# Fitting a minibinder to a DUF5615 domain

This site asks a binder to solve several kinds of chemistry at once. Leucine, isoleucine and alanine offer nonpolar surface, but they lie among arginines, lysines and backbone groups that need polar partners if they are to give up their water. The target is a DUF5615 domain-containing protein from Acidobacteriota, and the binder is a helical protein of 69 residues.

Target sequence: MIVLDEQLNDAQIARDIARWYKGAVINILQLRPHTRIFDDAIPTLLRTIKQPIFVTINYTDFWKVAPASNNYCIICFKLSANEMYLISELLRRVFSLEEFRTKRSRMGAVVSVRGKSLQTYRAS

Starting binder: MTDEEFLRLLEWVSEYADEGPSFAETQFRLILDGFLPEIAEAGARLALEHRDEFSEPEVRIAREFLARQ

In silico complex, binder last:
Amino acid sequence: MIVLDEQLNDAQIARDIARWYKGAVINILQLRPHTRIFDDAIPTLLRTIKQPIFVTINYTDFWKVAPASNNYCIICFKLSANEMYLISELLRRVFSLEEFRTKRSRMGAVVSVRGKSLQTYRAS
Amino acid sequence: MTDEEFLRLLEWVSEYADEGPSFAETQFRLILDGFLPEIAEAGARLALEHRDEFSEPEVRIAREFLARQ
């Protein structure tokens, strides 16, 4: 399951991902529609989902801040708001990499995507 | 996540009927299969209690999911 951060709430982003991704694609707002979800609560919420991939452009609040856990994957894209349309293509490229080809291989990683640069830290 | 929060997620997915009824049904199934079994079971039971909010195929999917548990 792909879980999109709240700023990625354009339905076109989810539809573009769903064209190639065979799991569910949801926005995190659908999990708690009337409660503000603070960034430090997101790791706990993801533990209710099997092998979730959390996708965000809120780079500074997640990269080197979020704990890595084998219960989830977090992917942080260094993009501006007007570049959100690139998410589906960029995400597909990440999933094509050998390190991230399967749901299992994604678990435990927090991934940074900046242009052509990719960095990762993992749960031990 | 509470049972009621999961029910609202399932209701939100049902609103995708404009993308085509098979798309909404597919997303409904994928949501149930994507959560931990105890979370999804509670949500599926609650969906059957509120079955007038869902399509007959979605009710069938929830019932079949519970039968598999």
């Amino acid at each position: 399951m792909i879980v999109l951060d709240e700023q990625l709430n354009d339905a076109q982003i989810a539809r573009d991902i769903a064209r190639w991704y065979k799991g569910a694609v949801i926005n995190i707002l659908q999990l708690r529609p009337h409660t503000r979800i603070f960034d430090d609560a997101i790791p706990t919420l993801l533990r209710t989902i099997k092998q979730p991939i959390f996708v965000t452009i809120n780079y500074t609040d997640f990269w080197k801040v979020a704990p890595a856990s084998n219960n989830y994957c977090i992917i942080c894209f260094k993009l501006s708001a007007n570049e959100m349309y690139l998410i589906s293509e960029l995400l597909r490229r990440v999933f094509s990499l050998e390190e991230f080809r399967t749901k299992r291989s994604r678990m435990g990683a927090v991934v940074s995507v900046r242009g052509k640069s990719l960095q990762t830290y993992r749960a031990s | 996540m509470t049972d009621e929060e999961f029910l609202r997620l399932l209701e939100w997915v049902s609103e995708y009927a404009d993308e085509g009824p098979s798309f909404a049904e597919t997303q409904f199934r994928l949501i149930l299969d994507g959560f931990l079994p105890e979370i999804a079971e509670a949500g599926a039971r609650l969906a059957l209690e509120h079955r007038d909010e869902f399509s007959e195929p979605e009710v069938r999917i929830a019932r079949e999911f519970l039968a598999r548990q």

Every structure and outcome here is a prediction, and no binding has been measured.

At the start, the binder's first helix lies against target Gln30 and Arg32, and its second against target Gly23, Ala24 and Ile26. The following loop meets target Thr48 and Ile49. Each mutant is built on and compared with the reference, the best design so far. Replacements always name binder residues.

## 1. Glu19→Pro + Phe35→Tyr

My guess from the modelling is that Glu19→Pro + Phe35→Tyr weakens binding. In the reference, Glu19 of the first helix forms a salt bridge with target Arg15, while loop residue Phe35 rests against target Met1, Leu31, Thr48 and Ile49. Proline removes the charge and constrains the backbone, and tyrosine brings a hydroxyl to a largely nonpolar patch. The mutant cannot be placed reliably, and either change could be responsible.

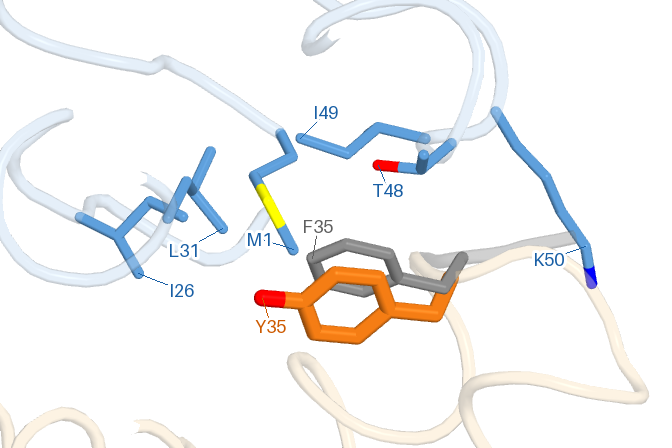
Phe35→Tyr near target Met1, Leu31, Thr48 and Ile49, with the old side chain gray, the new one orange and target residues blue. The close-ups each come from a single predicted structure, whose polar contacts are dashed; the text counts only contacts that most of the models share.

## 2. Gln27→Met

The Gln27→Met mutant should bind less avidly than the reference. Gln27, in the second helix, only grazes target Ala24 and Val25, yet without it the binder's placement becomes uncertain. Those light contacts do not explain the loss, though methionine lacks an amide that could hydrogen-bond to the target's strand.

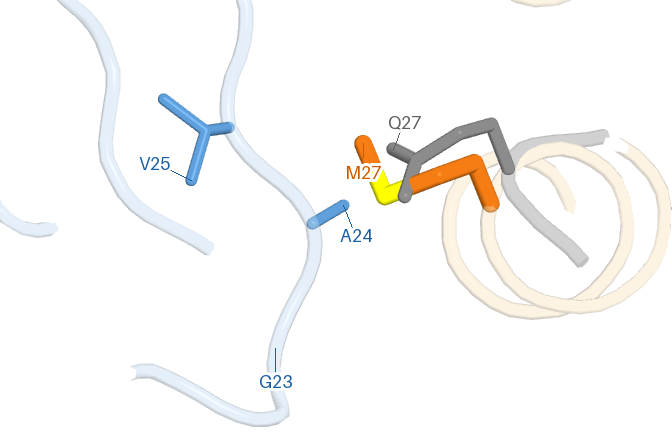
Gln27→Met beside target Gly23, Ala24 and Val25.

## 3. Met1→Tyr + Leu30→Ile

Swapping in Met1→Tyr + Leu30→Ile is predicted to leave a weaker binder. The binder's terminal Met1 touches target Leu31, and its Leu30, in the second helix, covers target Gly23 and Ala24. No dependable complex emerges for the mutant. A rigid ring and a branch nearer the backbone both alter shape, and their effects cannot be separated.

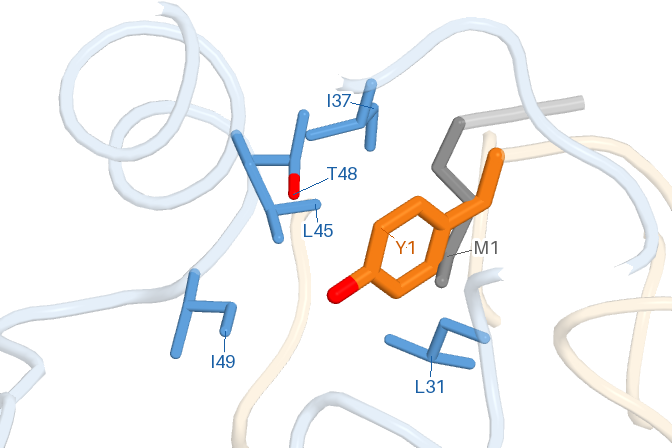
Met1→Tyr near target Leu31, Leu45, Thr48 and Ile49.

## 4. Phe35→Asn + Pro37→Val

Following Phe35→Asn + Pro37→Val, the binder is expected to hold the target more weakly, and its position is unresolved. Small, polar asparagine is probably a poor substitute for the ring on the nonpolar patch. However, Pro37, which starts the third helix and leans on target Lys50, also gives up its rigidity.

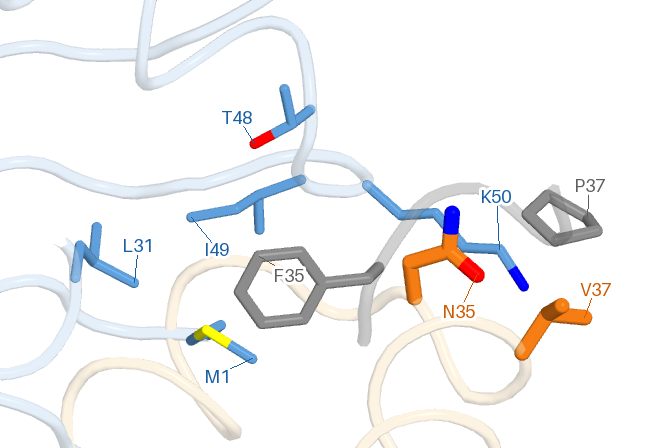
Phe35→Asn + Pro37→Val, laid onto the earlier design's pose, near target Met1, Leu31, Thr48, Ile49 and Lys50.

## 5. Gln27→Asn + Asp33→Glu

Gln27→Asn + Asp33→Glu leaves a weaker binder in the prediction, with no trustworthy bound arrangement. Both replacements preserve chemistry but change reach. Asparagine may fall short of target Ala24 and Val25. Asp33, late in the second helix, bonds to target Lys50 through its own backbone, so the contacts suggest no clear cost for glutamate.

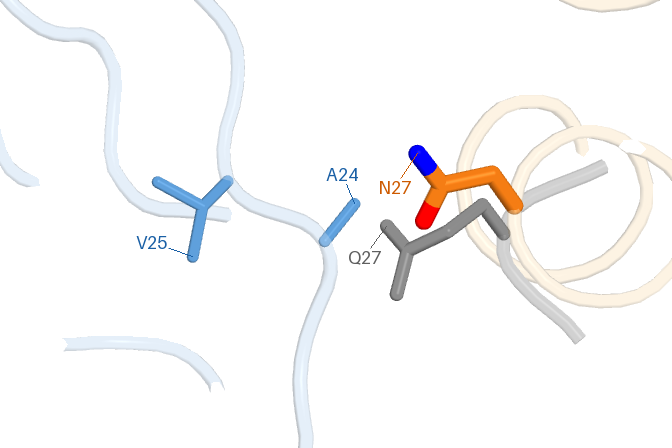
Gln27→Asn beside target Ala24 and Val25.

## 6. Trp12→Phe + Phe35→Ser

I expect Trp12→Phe + Phe35→Ser to weaken binding. Trp12, in the first helix, lies against target Gln30, and phenylalanine offers a smaller ring with no hydrogen-bond donor. Serine strips away most of the nonpolar surface at position 35. The binding mode is uncertain, and the result echoes the Asn35 mutant, although neither isolates that position.

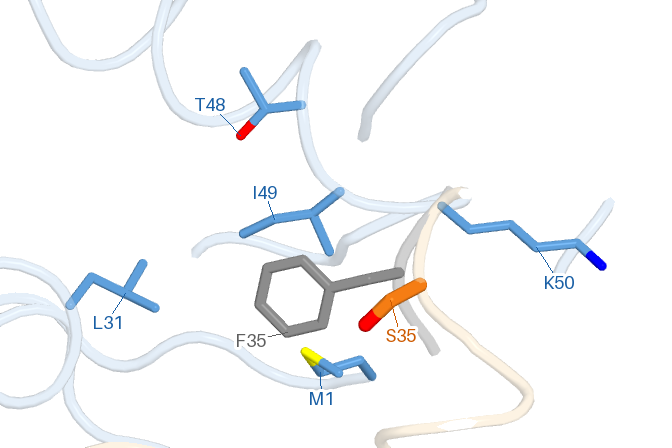
Phe35→Ser near target Met1, Leu31, Thr48, Ile49 and Lys50.

## 7. Phe35→Tyr + Leu36→Tyr

The Phe35→Tyr + Leu36→Tyr mutant should bind about as avidly as the reference. Tyr35 keeps target Met1, Thr48 and Ile49 but loses target Leu31. Tyr36 spreads over target Thr48, Ile49 and Lys50, at the cost of Leu36's backbone hydrogen bond to target Thr48. Binder Pro37 also loses its contact.

Gains and losses seem to cancel. Tyr35 is tolerated in this company, which casts some suspicion on Pro19 in the first mutant. The starting design remains the reference.

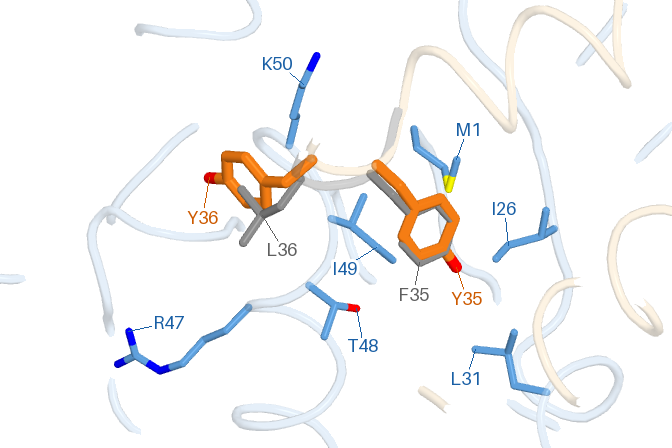
Phe35→Tyr + Leu36→Tyr near target Met1, Leu31, Thr48, Ile49 and Lys50.

## 8. Gly20→Asp + Gly34→Glu

Swapping in Gly20→Asp + Gly34→Glu is predicted to give a stronger binder. Gly34, at the end of the second helix, offers only a main-chain hydrogen bond to target Lys50. Glu34 retains it, lies along target Met1 and Gly23, and hydrogen-bonds to the backbone of target Met1 and Ala24. A carboxylate is well suited to accepting such bonds.

Loop position 20 has no lasting target contact before or after. Glu34 is thus the likelier contributor, though it is not tested alone. Both replacements enter the reference.

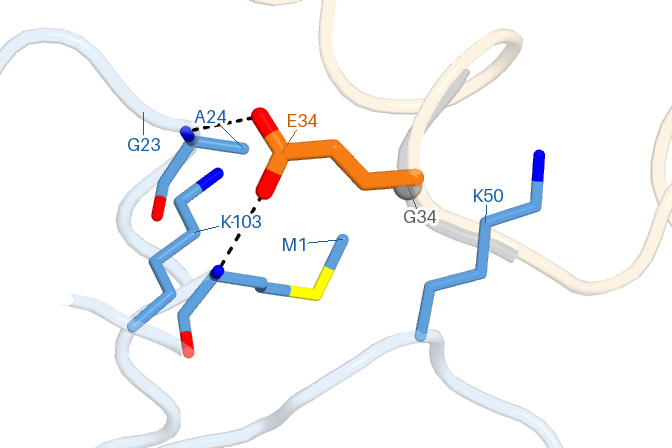
Gly34→Glu among target Met1, Gly23, Ala24, Lys50 and Lys103.

## 9. Leu9→Phe + Glu34→Gln

Following Leu9→Phe + Glu34→Gln, predicted binding is far weaker, and the binder has no reliable placement. Leu9, in the first helix, brushes target Ile26, Gln30 and Leu31, where a ring may not fit. Glutamine keeps glutamate's length but removes its charge and turns one acceptor into a donor, possibly upsetting the bonds to the target backbone.

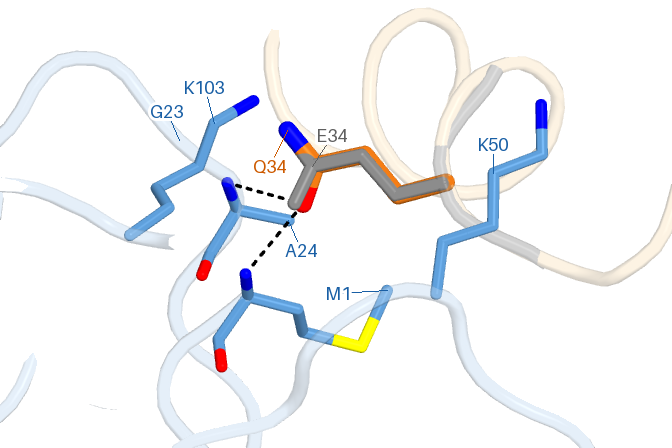
Glu34→Gln among target Met1, Gly23, Ala24, Lys50 and Lys103.

## 10. Leu9→Tyr

Leu9→Tyr leaves a much weaker binder by prediction, again without a dependable complex. This single replacement shows that a lightly touching residue can still be sensitive. Aromatic bulk may crowd target Ile26, Gln30 and Leu31 or disturb the binder's own fold. Phe9 could therefore account for the previous result, leaving the effect of Gln34 unknown.

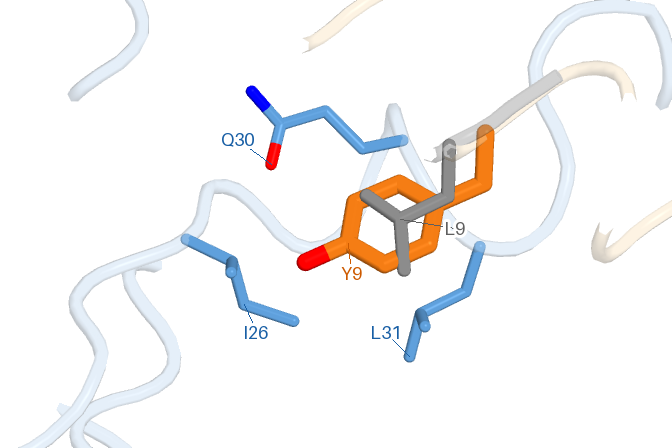
Leu9→Tyr near target Ile26, Gln30 and Leu31.

## 11. Trp12→Ser

My reading of the models is that Trp12→Ser strengthens binding. Serine preserves the contact with target Gln30 and adds a hydrogen bond to it. Binder Leu9 now sits firmly against target Ile26 and Leu31, while binder Phe35 loses target Leu31. A small polar side chain probably suits the glutamine and lets the first helix settle closer. Ser12 joins the reference.

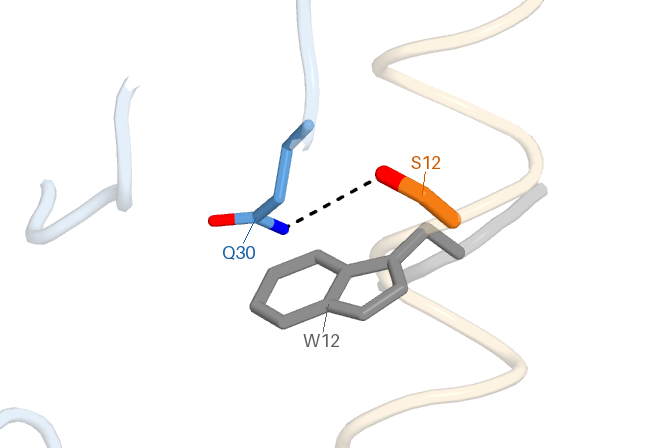
Trp12→Ser beside target Gln30.

## 12. Glu19→Val + Ile31→Val

The Glu19→Val + Ile31→Val mutant should bind more avidly than the reference. Glu19 no longer holds its original salt bridge, so little is sacrificed, and Val19 just reaches target Arg15. In the second helix, Val31 trades isoleucine's firm contact with target Ile26 for light ones with target Met1, Ala24 and Ile26.

The visible gains lie elsewhere: binder Tyr16 hydrogen-bonds to target Gln30, and binder Phe23 meets target Arg15 and Ala18. The pair may let the helices seat better, and both replacements are kept.

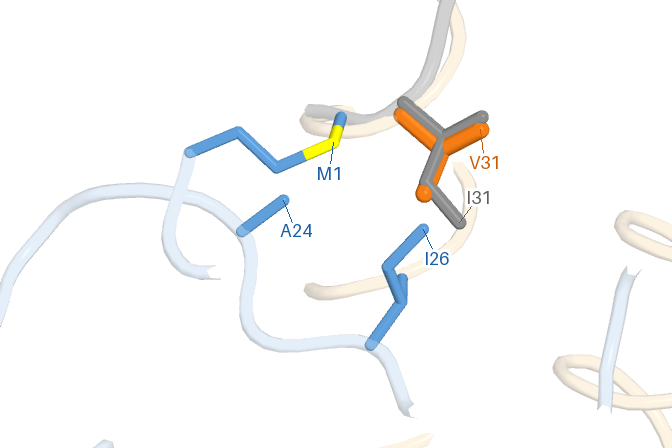
Ile31→Val near target Met1, Ala24 and Ile26.

## 13. Arg8→Thr + Leu30→His

Swapping in Arg8→Thr + Leu30→His should give a roughly equal binder. In the first helix, Arg8 skims target Gln30, whereas Thr8 touches target Pro33. His30 covers target Gly23 and Ala24 as leucine does, suggesting that this spot accepts some polarity. Binder Gln27 gains contact with target Ala24, but with no net benefit, the reference stands.

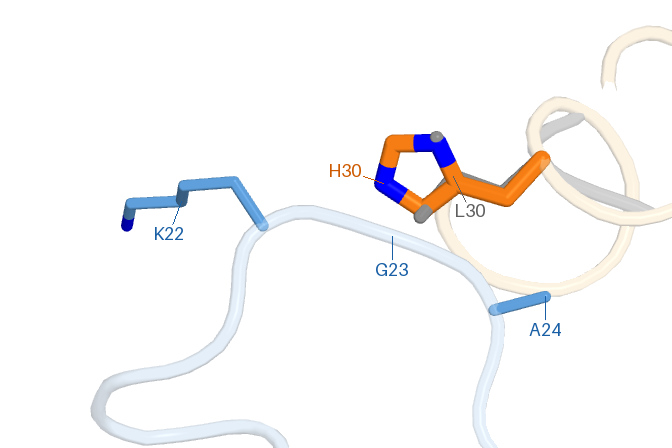
Leu30→His beside target Lys22, Gly23 and Ala24.

## 14. Ser12→Phe + Gln27→Arg

Following Ser12→Phe + Gln27→Arg, the binder is expected to bind far more weakly, and its placement is in doubt. Phenylalanine cannot make serine's hydrogen bond to target Gln30. Gln27 by now bonds to the backbone of target Val25, a role for which arginine may be too long and too charged. Either loss could matter.

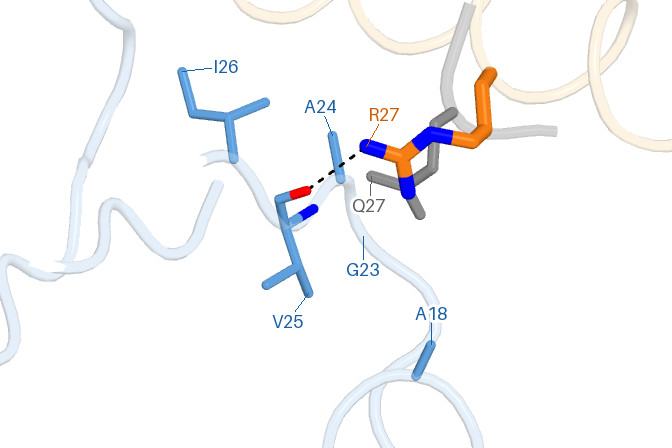
Gln27→Arg near target Ala18, Gly23, Ala24, Val25 and Ile26.

## 15. Glu11→Arg + Val13→Ile

Glu11→Arg + Val13→Ile leaves a stronger binder in the prediction. Both lie in the first helix, where position 11 stays clear of the target and position 13 still only grazes target Gln30. Direct contacts therefore do not explain the gain.

Nearby, binder Arg8 bonds to the backbone of target Leu31, binder Leu9 forms a main-chain bond with target Gln30, and binder Met1 reaches target Thr48. Binder Tyr16 loses its bond to target Gln30. A small shift of the helix is plausible, and this mutant becomes the reference.

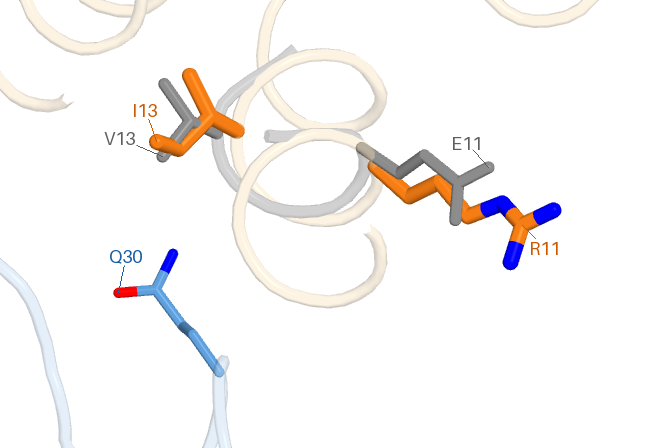
Glu11→Arg + Val13→Ile, shown with target Gln30.

## 16. Val31→Ile + Glu34→Ala

My expectation is that Val31→Ile + Glu34→Ala greatly weakens binding. Ile31 regains firm contact with target Ile26. Ala34 still touches target Met1 and keeps the main-chain bond to target Lys50, but loses target Gly23 and the bonds to the backbone of target Met1 and Ala24.

Farther off, binder Tyr16 leaves target Ala11, and binder Asp20 loses the salt bridge it has acquired with target Arg15. Since earlier references accommodate Ile31, the missing carboxylate is the likelier cause, though both changes may contribute.

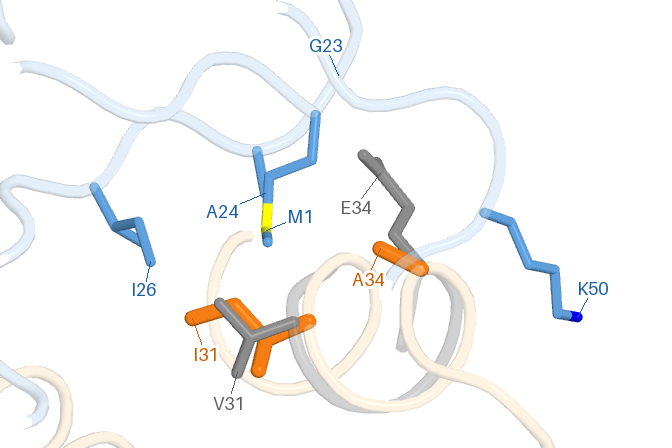
Val31→Ile + Glu34→Ala near target Met1, Gly23, Ala24, Ile26 and Lys50.

## What the target asks of a binder

The best design is mutant 15, carrying Glu11→Arg + Trp12→Ser + Val13→Ile + Glu19→Val + Gly20→Asp + Ile31→Val + Gly34→Glu. It is predicted to bind far more strongly than the starting design, through a confidently modelled interface.

Final binder: MTDEEFLRLLRSISEYADVDPSFAETQFRLVLDEFLPEIAEAGARLALEHRDEFSEPEVRIAREFLARQ

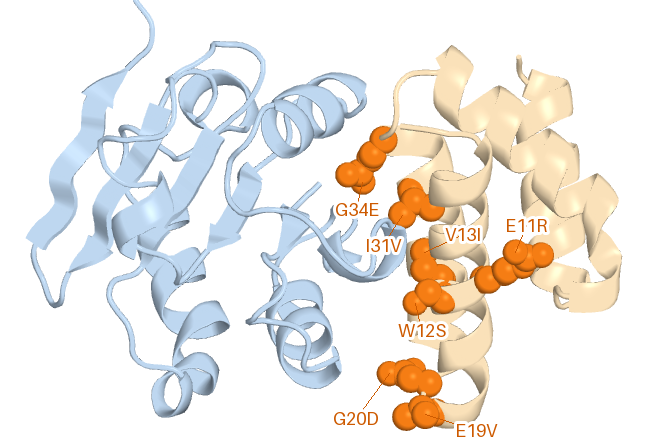
The final complex, with the target pale blue, the binder pale orange and side chains that differ from the start as orange spheres.

The predictions favor polar side chains that reach the target's backbone: binder Glu34 for target Met1 and Ala24, and binder Gln27 for target Val25. They favor small, polar Ser12 opposite target Gln30, with Leu9 fitting against target Ile26 and Leu31. An aromatic ring at binder position 35 suits target Met1, Thr48 and Ile49, while the surrounding backbone bonds to target Thr48 and Lys50.

Around this core, binder Glu5 pairs with target Arg32, and binder Tyr16, Asp20 and Phe23 gather around target Arg15. These contacts appear in the final model but are not tested individually.

The predictions argue against aromatic bulk at binder position 9, tryptophan at 12 and replacing Gln27. More tentatively, because the evidence comes from paired replacements, they disfavor phenylalanine at 12, small polar residues at 35 and giving up the carboxylate at 34.